# Substitutions in a minibinder designed against ClpS

The starting design is an 86-residue minibinder that rests a loop and its second helix against the ATP-dependent Clp protease adaptor ClpS from Bacteroidota. All structures and effects described here come from computation, and none has been measured at the bench.

Target sequence: MDSNYTSRPQKISSEDTDNQRQASLVLHNDDTNTFDYVMETLVEVCNHSLTQAEQCATITHYKGKCEVRSGPYYEMKELRYQLISRGLKASVDH

Starting design: DDDDDAFDAAEFLRRALDNRPFRSPRMSDSPPVLLRYLIARQEFYIRALREFERRSRSFTRRRAIREMIRWAERNRRLLQRLLAEQ

This is the structural model for those sequences.
């Protein structure tokens, strides 16, 4: 009976590390959407308070972009997809 | 005071904003247009918060609402200063 306990130590692959790295979800200004639509979308997708959403939409207008969330890379990519599907422009930086 | 279930400032304010008497500008509109809208929105927000405060019986809830009003008033003053600089 082979009872040799062989558990290869789990190595953190570069892919796993990249997916767990902190990333930033960035909203970019656009000329299509209303200010309120952007705010409402940030509340729904990014779980902003109304105050956070207003501040982020204002910064986006004035500076051209604003970080709206941060967290694990794979989560930020999923949120980016949701923003884009609702007509906003967004990117993920890490 | 057991009025715990009603302290959802986001929902209260969302309902108030649904009845606002002004339209949202676009993200591409000029800074004075956006600033005037944000000031009007902030003033409407403050009025809604004061109404919510008057309806709240909980000391803790009223105190939280007052803090939100103070923050909103500072933001309004900043927006007014920015508009004046246009």
């Amino acid at each position: 009976m082979d009872s040799n306990y062989t558990s290869r130590p789990q190595k953190i692959s570069s892919e796993d590390t990249d997916n767990q790295r902190q990333a930033s979800l960035v909203l970019h200004n656009d000329d299509t959407n209303t200010f309120d639509y952007v705010m409402e979308t940030l509340v729904e997708v990014c779980n902003h308070s109304l105050t956070q959403a207003e501040q982020c939409a204002t910064i986006t207008h004035y500076k051209g972009k604003c970080e709206v969330r941060s967290g694990p890379y794979y989560e930020m990519k999923e949120l980016r997809y949701q923003l884009i599907s609702r007509g906003l422009k967004a990117s993920v930086d890490h | 005071d057991d009025d715990d279930d009603a302290f959802d400032a986001a929902e209260f304010l969302r309902r108030a904003l649904d009845n606002r008497p002004f339209r949202s500008p676009r993200m591409s509109d000029s800074p004075p247009v956006l600033l005037r809208y944000l000031i009007a929105r902030q003033e409407f927000y403050i009025r809604a918060l004061r109404e919510f405060e008057r309806r709240s019986r909980s000391f803790t809830r009223r105190r939280a609402i007052r803090e939100m009003i103070r923050w909103a008033e500072r933001n309004r003053r900043l927006l007014q200063r920015l508009l004046a600089e246009q």

Binder M27 nestles among target N29, F35, V38, A57, T60 and H61, while the loop around it forms backbone hydrogen bonds with target N33 and F35. On helix 2, binder L34 and L38 also cover target F35. Binder R20, S24, Y37 and R41 gather around target D36. Each mutant is compared with the parent sequence, meaning the best design up to that point.

## Helix 2 and the surrounding helices

L38F is predicted to diminish binding. Binder L38 lies against target F35, E54 and T58, but with phenylalanine no reliable binding mode emerges. A rigid aromatic ring may be too bulky for the space that leucine fills.

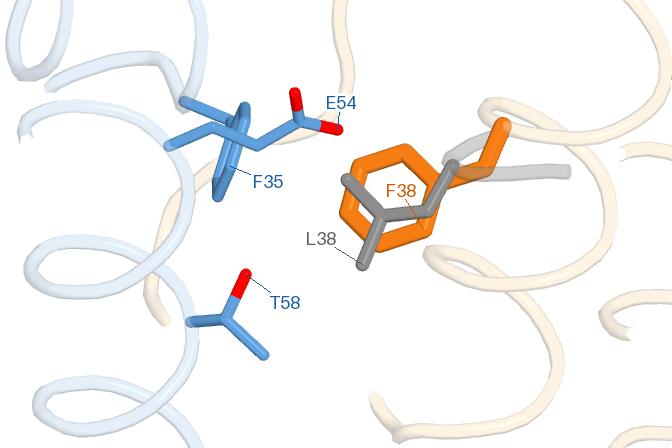
L38F beside target F35, E54 and T58, with the old side chain in gray, the new one in orange and target residues in blue. In every panel, a dashed line is a polar contact in that particular model; some don't hold up in repeat predictions, and the text doesn't count them.

L34A ranks level with the parent sequence. Alanine still touches target F35 and H61, as leucine does, although binder Y37 loses its packing against target D36. The full length of leucine appears dispensable here. The substitution is not kept, since a tie leaves the parent sequence in place.

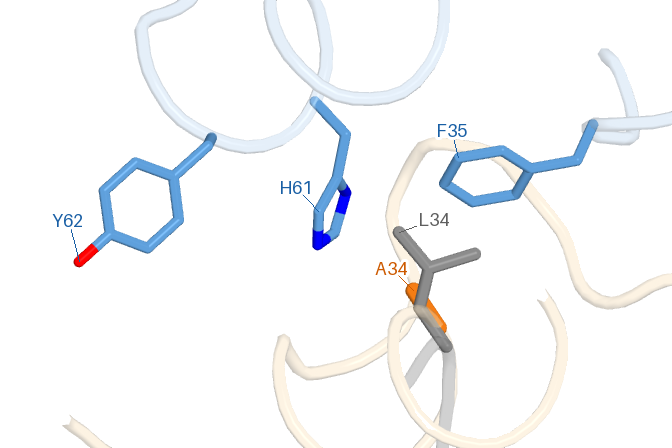
L34A with target F35, H61 and Y62.

L34I leaves predicted binding about the same. Isoleucine meets the same target residues, F35 and H61, suggesting that this site is fairly indifferent to how an aliphatic side chain branches.

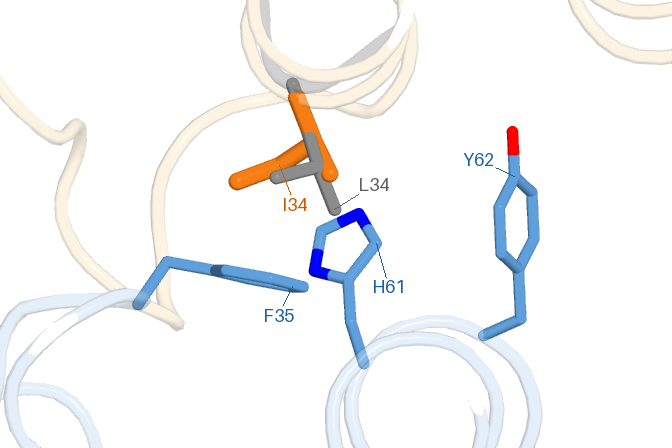
L34I with target F35, H61 and Y62.

R70A, in helix 3, brings neither a predicted gain nor a loss. Neither arginine nor alanine holds a lasting contact with ClpS. Elsewhere, binder W71 picks up target T51 and Q55, while packing is lost between binder M27 and target A57 and between binder Y37 and target D36.

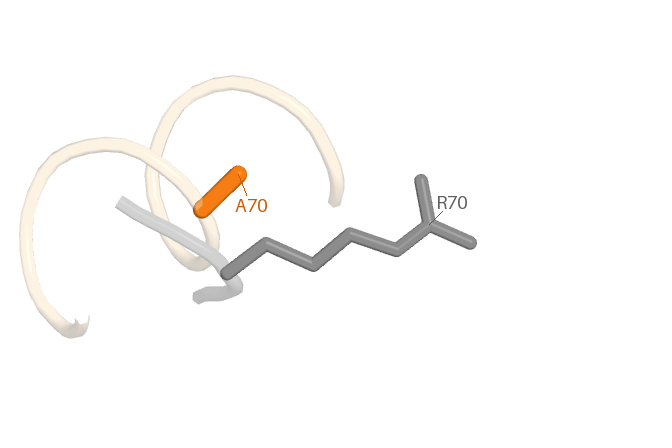
R70A, with no target residue near enough to show.

Y37L is expected to reduce affinity sharply. Binder Y37 both rests on target D36 and hydrogen-bonds to it, whereas the mutant cannot be placed on ClpS with confidence. Leucine has no hydrogen-bond donor in its side chain, which plausibly makes it a poor partner for the carboxylate.

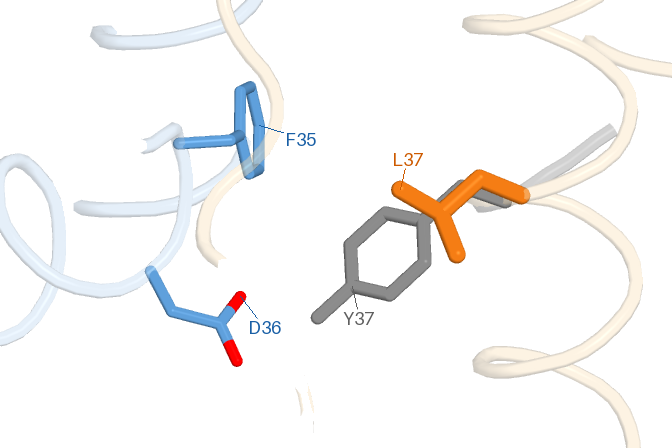
Y37L laid onto the parent's pose, with target F35 and D36.

Y45F has no appreciable effect on the ranking. Binder Y45 only grazes target T51, and phenylalanine makes no persistent contact. The hydroxyl of this peripheral tyrosine seems to contribute little.

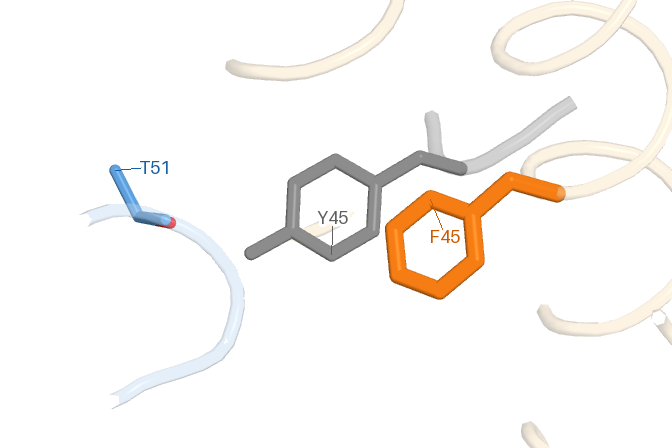
Y45F near target T51.

L13V, in helix 1, is predicted to leave binding essentially unchanged. The shorter valine gives up a faint contact with target L50, and binder Q86 gains a hydrogen bond to target Y62. Together these shifts bring no evident advantage.

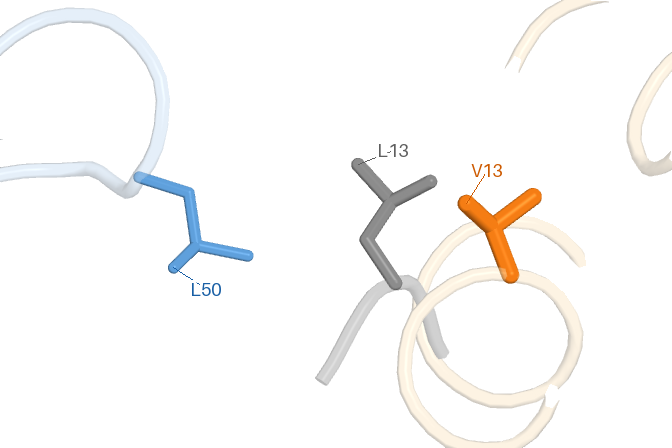
L13V near target L50.

## The rim and the patch around target F35 and H61

R20L ranks about the same as the parent sequence and is not adopted. The salt bridge from this loop arginine to target D36 disappears, and leucine finds no stable partner. Binder D18 also comes close to the like-charged target E40, and binder L38 loses target T58. The unchanged ranking suggests that this salt bridge is dispensable.

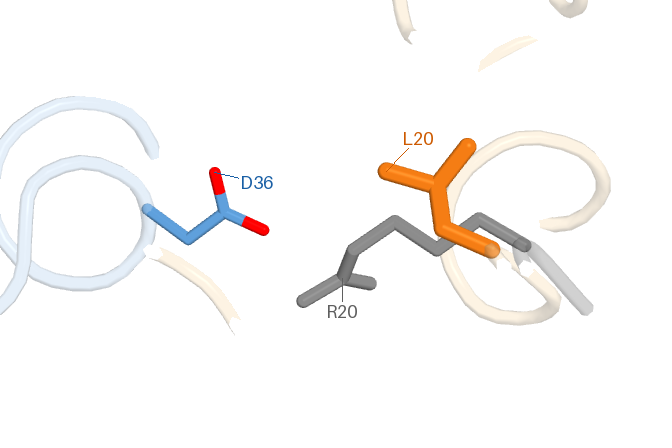
R20L in the starting design, with target D36.

L34W gives a predicted loss. Leucine sits against target F35 and H61, while the tryptophan mutant has no dependable docked arrangement. Since alanine and isoleucine are both tolerated, the likeliest reading is an upper limit on size, which the indole ring exceeds.

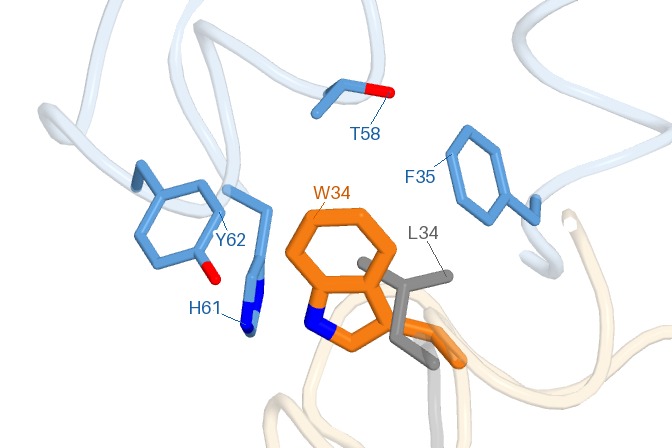
L34W with target F35, T58, H61 and Y62.

A10L makes no real difference to predicted affinity. This helix 1 position has no sustained contact with ClpS as either alanine or leucine, so the added hydrophobic surface presumably has nothing on the target to cover.

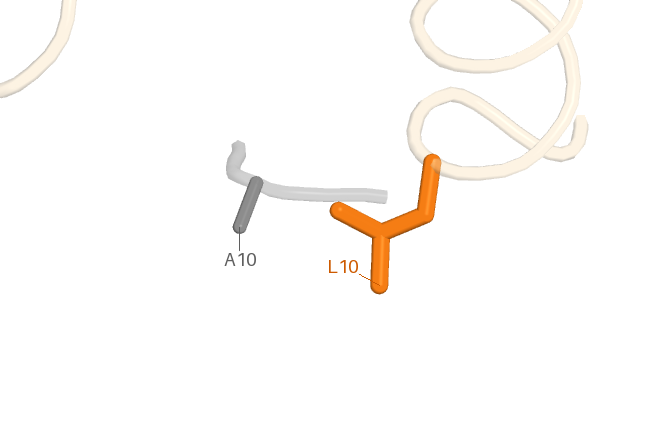
A10L with the parent binder laid onto the mutant's pose and no target residue in range.

S30R ranks alongside the parent sequence. Serine and arginine each just brush target H61 from the binder loop, and the longer, charged side chain gains no salt bridge. Binder L38 loses its contact with target T58, again without apparent cost.

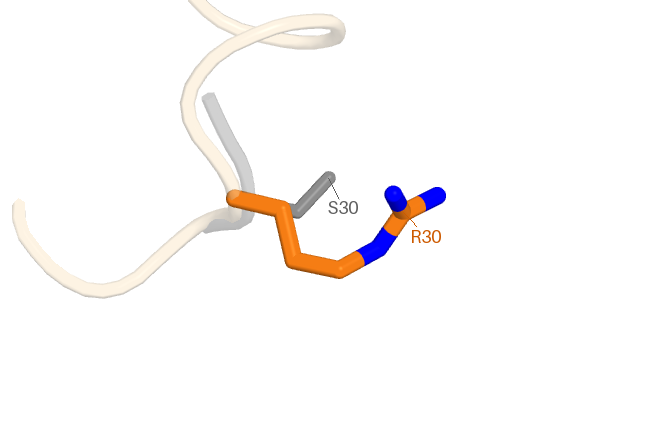
S30R, with no target residue close enough to draw.

## Polar contacts with target E54, D36 and H61

Q42Y is predicted to boost binding greatly. On helix 2, glutamine scarcely reaches target E54, whereas tyrosine lies against it and forms a hydrogen bond. The ring probably supplies both a packing surface and the reach to bring a hydroxyl to the glutamate. The gain comes even though binder P25 stops packing against target F35 and binder L38 against target T58. Q42Y is carried forward into the parent sequence.

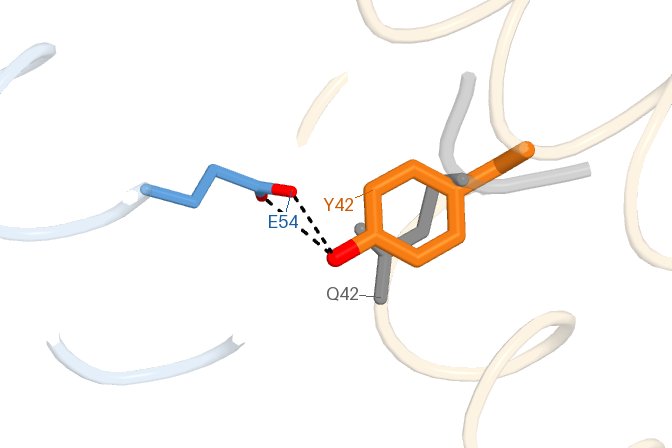
Q42Y beside target E54.

S24A ranks lower than this new parent sequence. Binder S24 hydrogen-bonds to the backbone of target F35 and D36 and to the D36 side chain. Alanine keeps only the packing against D36, and renewed contact between binder P25 and target F35 does not compensate. The serine hydroxyl likely caps the start of a target helix, where backbone amides need partners that a methyl group cannot provide.

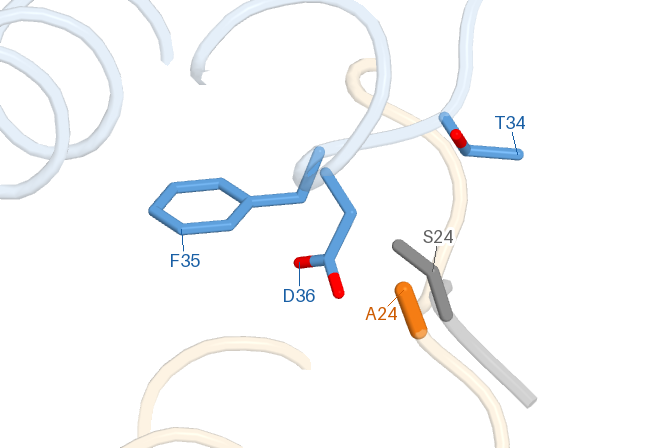
S24A with target T34, F35 and D36.

P31N is expected to enhance affinity. Proline, at the beginning of binder helix 2, leans on target Y62. Asparagine preserves that contact and adds a hydrogen bond to target H61. Its amide can pair with a histidine ring as the proline side chain cannot, which is a reasonable source of the gain. The parent sequence now carries P31N+Q42Y.

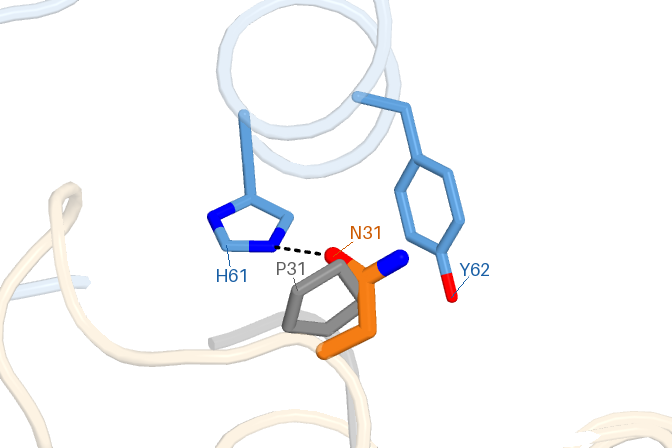
P31N with target H61 and Y62.

R20L, made this time on the P31N+Q42Y background, yields a large predicted gain. The salt bridge to target D36 gives way to a glancing contact, and binder L17 replaces binder L13 against target L50. That exchange may reflect a better seating of helix 1, but the contacts do not clearly explain so large an effect. Because the same substitution is neutral in the starting design, its value appears to depend on the rest of the interface. The parent sequence becomes R20L+P31N+Q42Y.

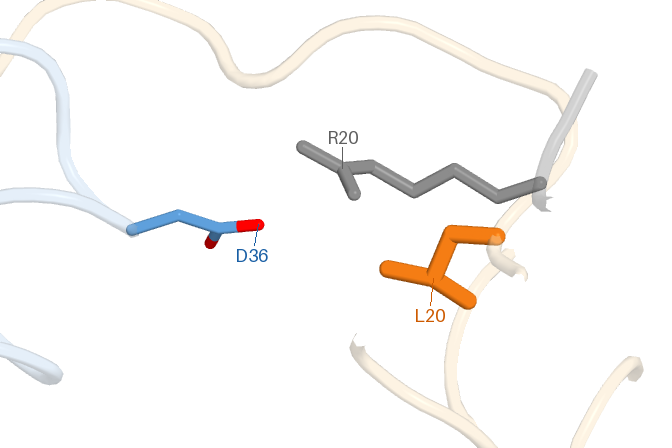
R20L on the P31N+Q42Y background, with target D36.

Y42W ranks far lower. Like tyrosine, tryptophan rests against target E54 and hydrogen-bonds to it, so the contacts alone do not account for the drop. With glutamine also inferior here, the site may depend on the particular size and donor geometry of the phenol ring.

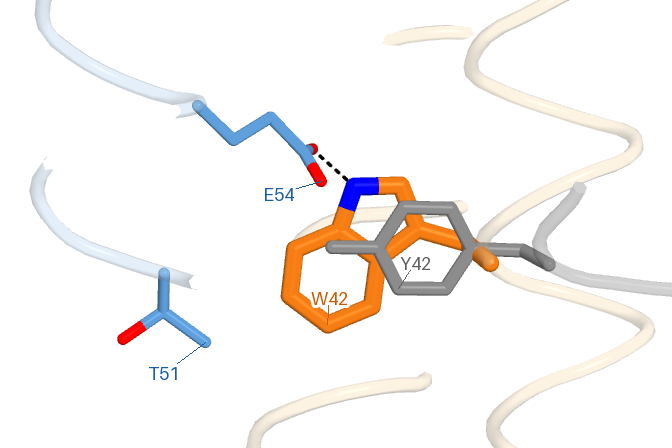
Y42W with target T51 and E54.

## The binder loop and the adjoining turns of helix 2

D29A is predicted to diminish binding severely. Binder D29 makes only marginal contact with target H61, and alanine has no regular partner, yet the mutant docks in a different pose. The aspartate may help to shape the loop that presents binder M27, a role its direct target contacts would not reveal.

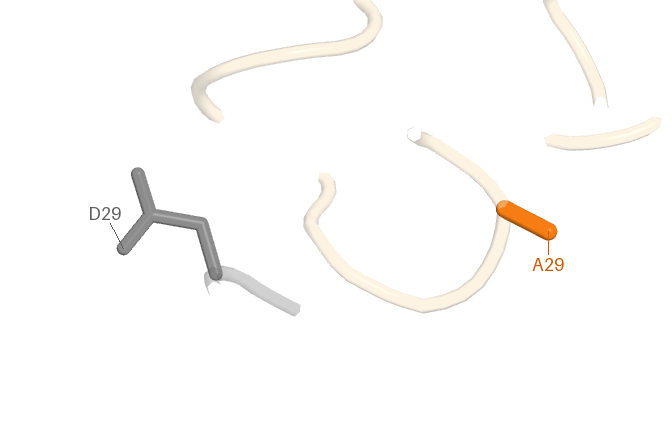
D29A with the parent binder laid onto the mutant's pose and no target residue near enough to show.

Y37E brings a large predicted loss. The hydrogen bond and packing between tyrosine and target D36 vanish, and glutamate settles on no other partner. Binder L38 loses target E54, and binder R41 loses both target M39 and its salt bridge to E54. New contacts from binder P25 to target F35 and from binder R26 to the backbone of target T32 do not make up for this. Charge repulsion from D36 may contribute, but neutral leucine also fares badly, pointing to the missing tyrosine interactions as the shared cause.

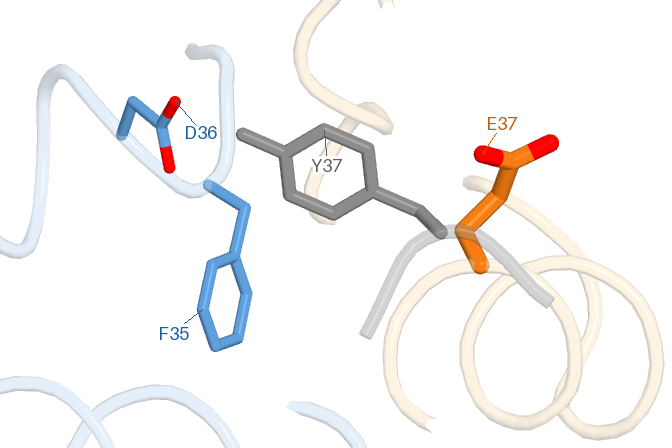
Y37E with target F35 and D36.

N31P, a return to the original residue, is expected to reduce affinity. Proline still lies against target Y62 but lacks the side-chain hydrogen bond to target H61. The backbone of binder D29 bonds to H61 instead, and binder Y37 loses its packing on target D36. Asparagine is thus preferred both with and without R20L, supporting a role for its amide, and it stays in the parent sequence.

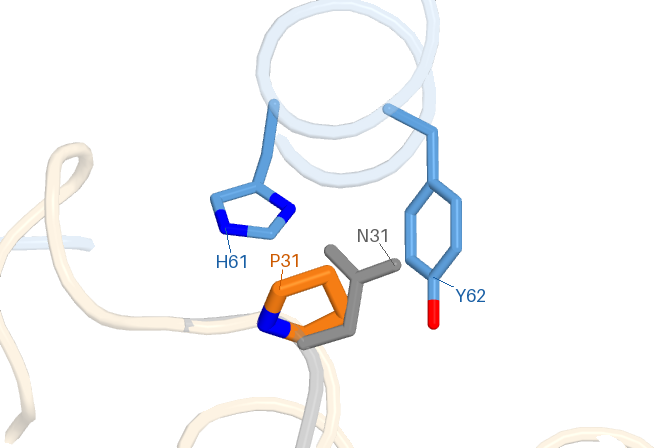
N31P with target H61 and Y62.

## The whole interface

The best design overall carries R20L+P31N+Q42Y. It ranks far higher than the starting design, and its interface is modelled with confidence.

Final design: DDDDDAFDAAEFLRRALDNLPFRSPRMSDSNPVLLRYLIARYEFYIRALREFERRSRSFTRRRAIREMIRWAERNRRLLQRLLAEQ

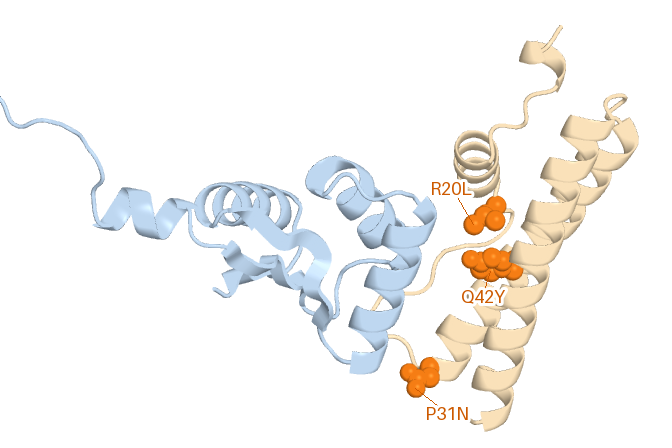
The final complex, with ClpS in pale blue, the binder in pale orange and the side chains changed by R20L+P31N+Q42Y as orange spheres.

Against this face of ClpS, the predictions favor a compact hydrophobic center ringed by well-placed hydrogen bonds. Binder M27 occupies the pocket lined by target F35, V38, A57, T60 and H61, although no mutant tests it. Beside it, target F35 is best served by aliphatic side chains: leucine at binder position 38, and leucine, isoleucine or alanine at 34.

Around that center, the favored binder residues are serine at 24 for the backbone of target F35 and D36, tyrosine at 37 for target D36, tyrosine at 42 for target E54, and asparagine at 31 for target H61. Binder R41, also untested, bridges the two acidic residues. In the loop, the predictions favor keeping D29 and, once N31 and Y42 are present, placing leucine at 20.

The substitutions to avoid, by the same predictions, are large aromatics at binder positions 34 and 38, tryptophan at 42, leucine or glutamate at 37, alanine at 24 or 29, and proline at 31. Those tried at the peripheral positions 10, 13, 30, 45 and 70 leave predicted binding about where it is.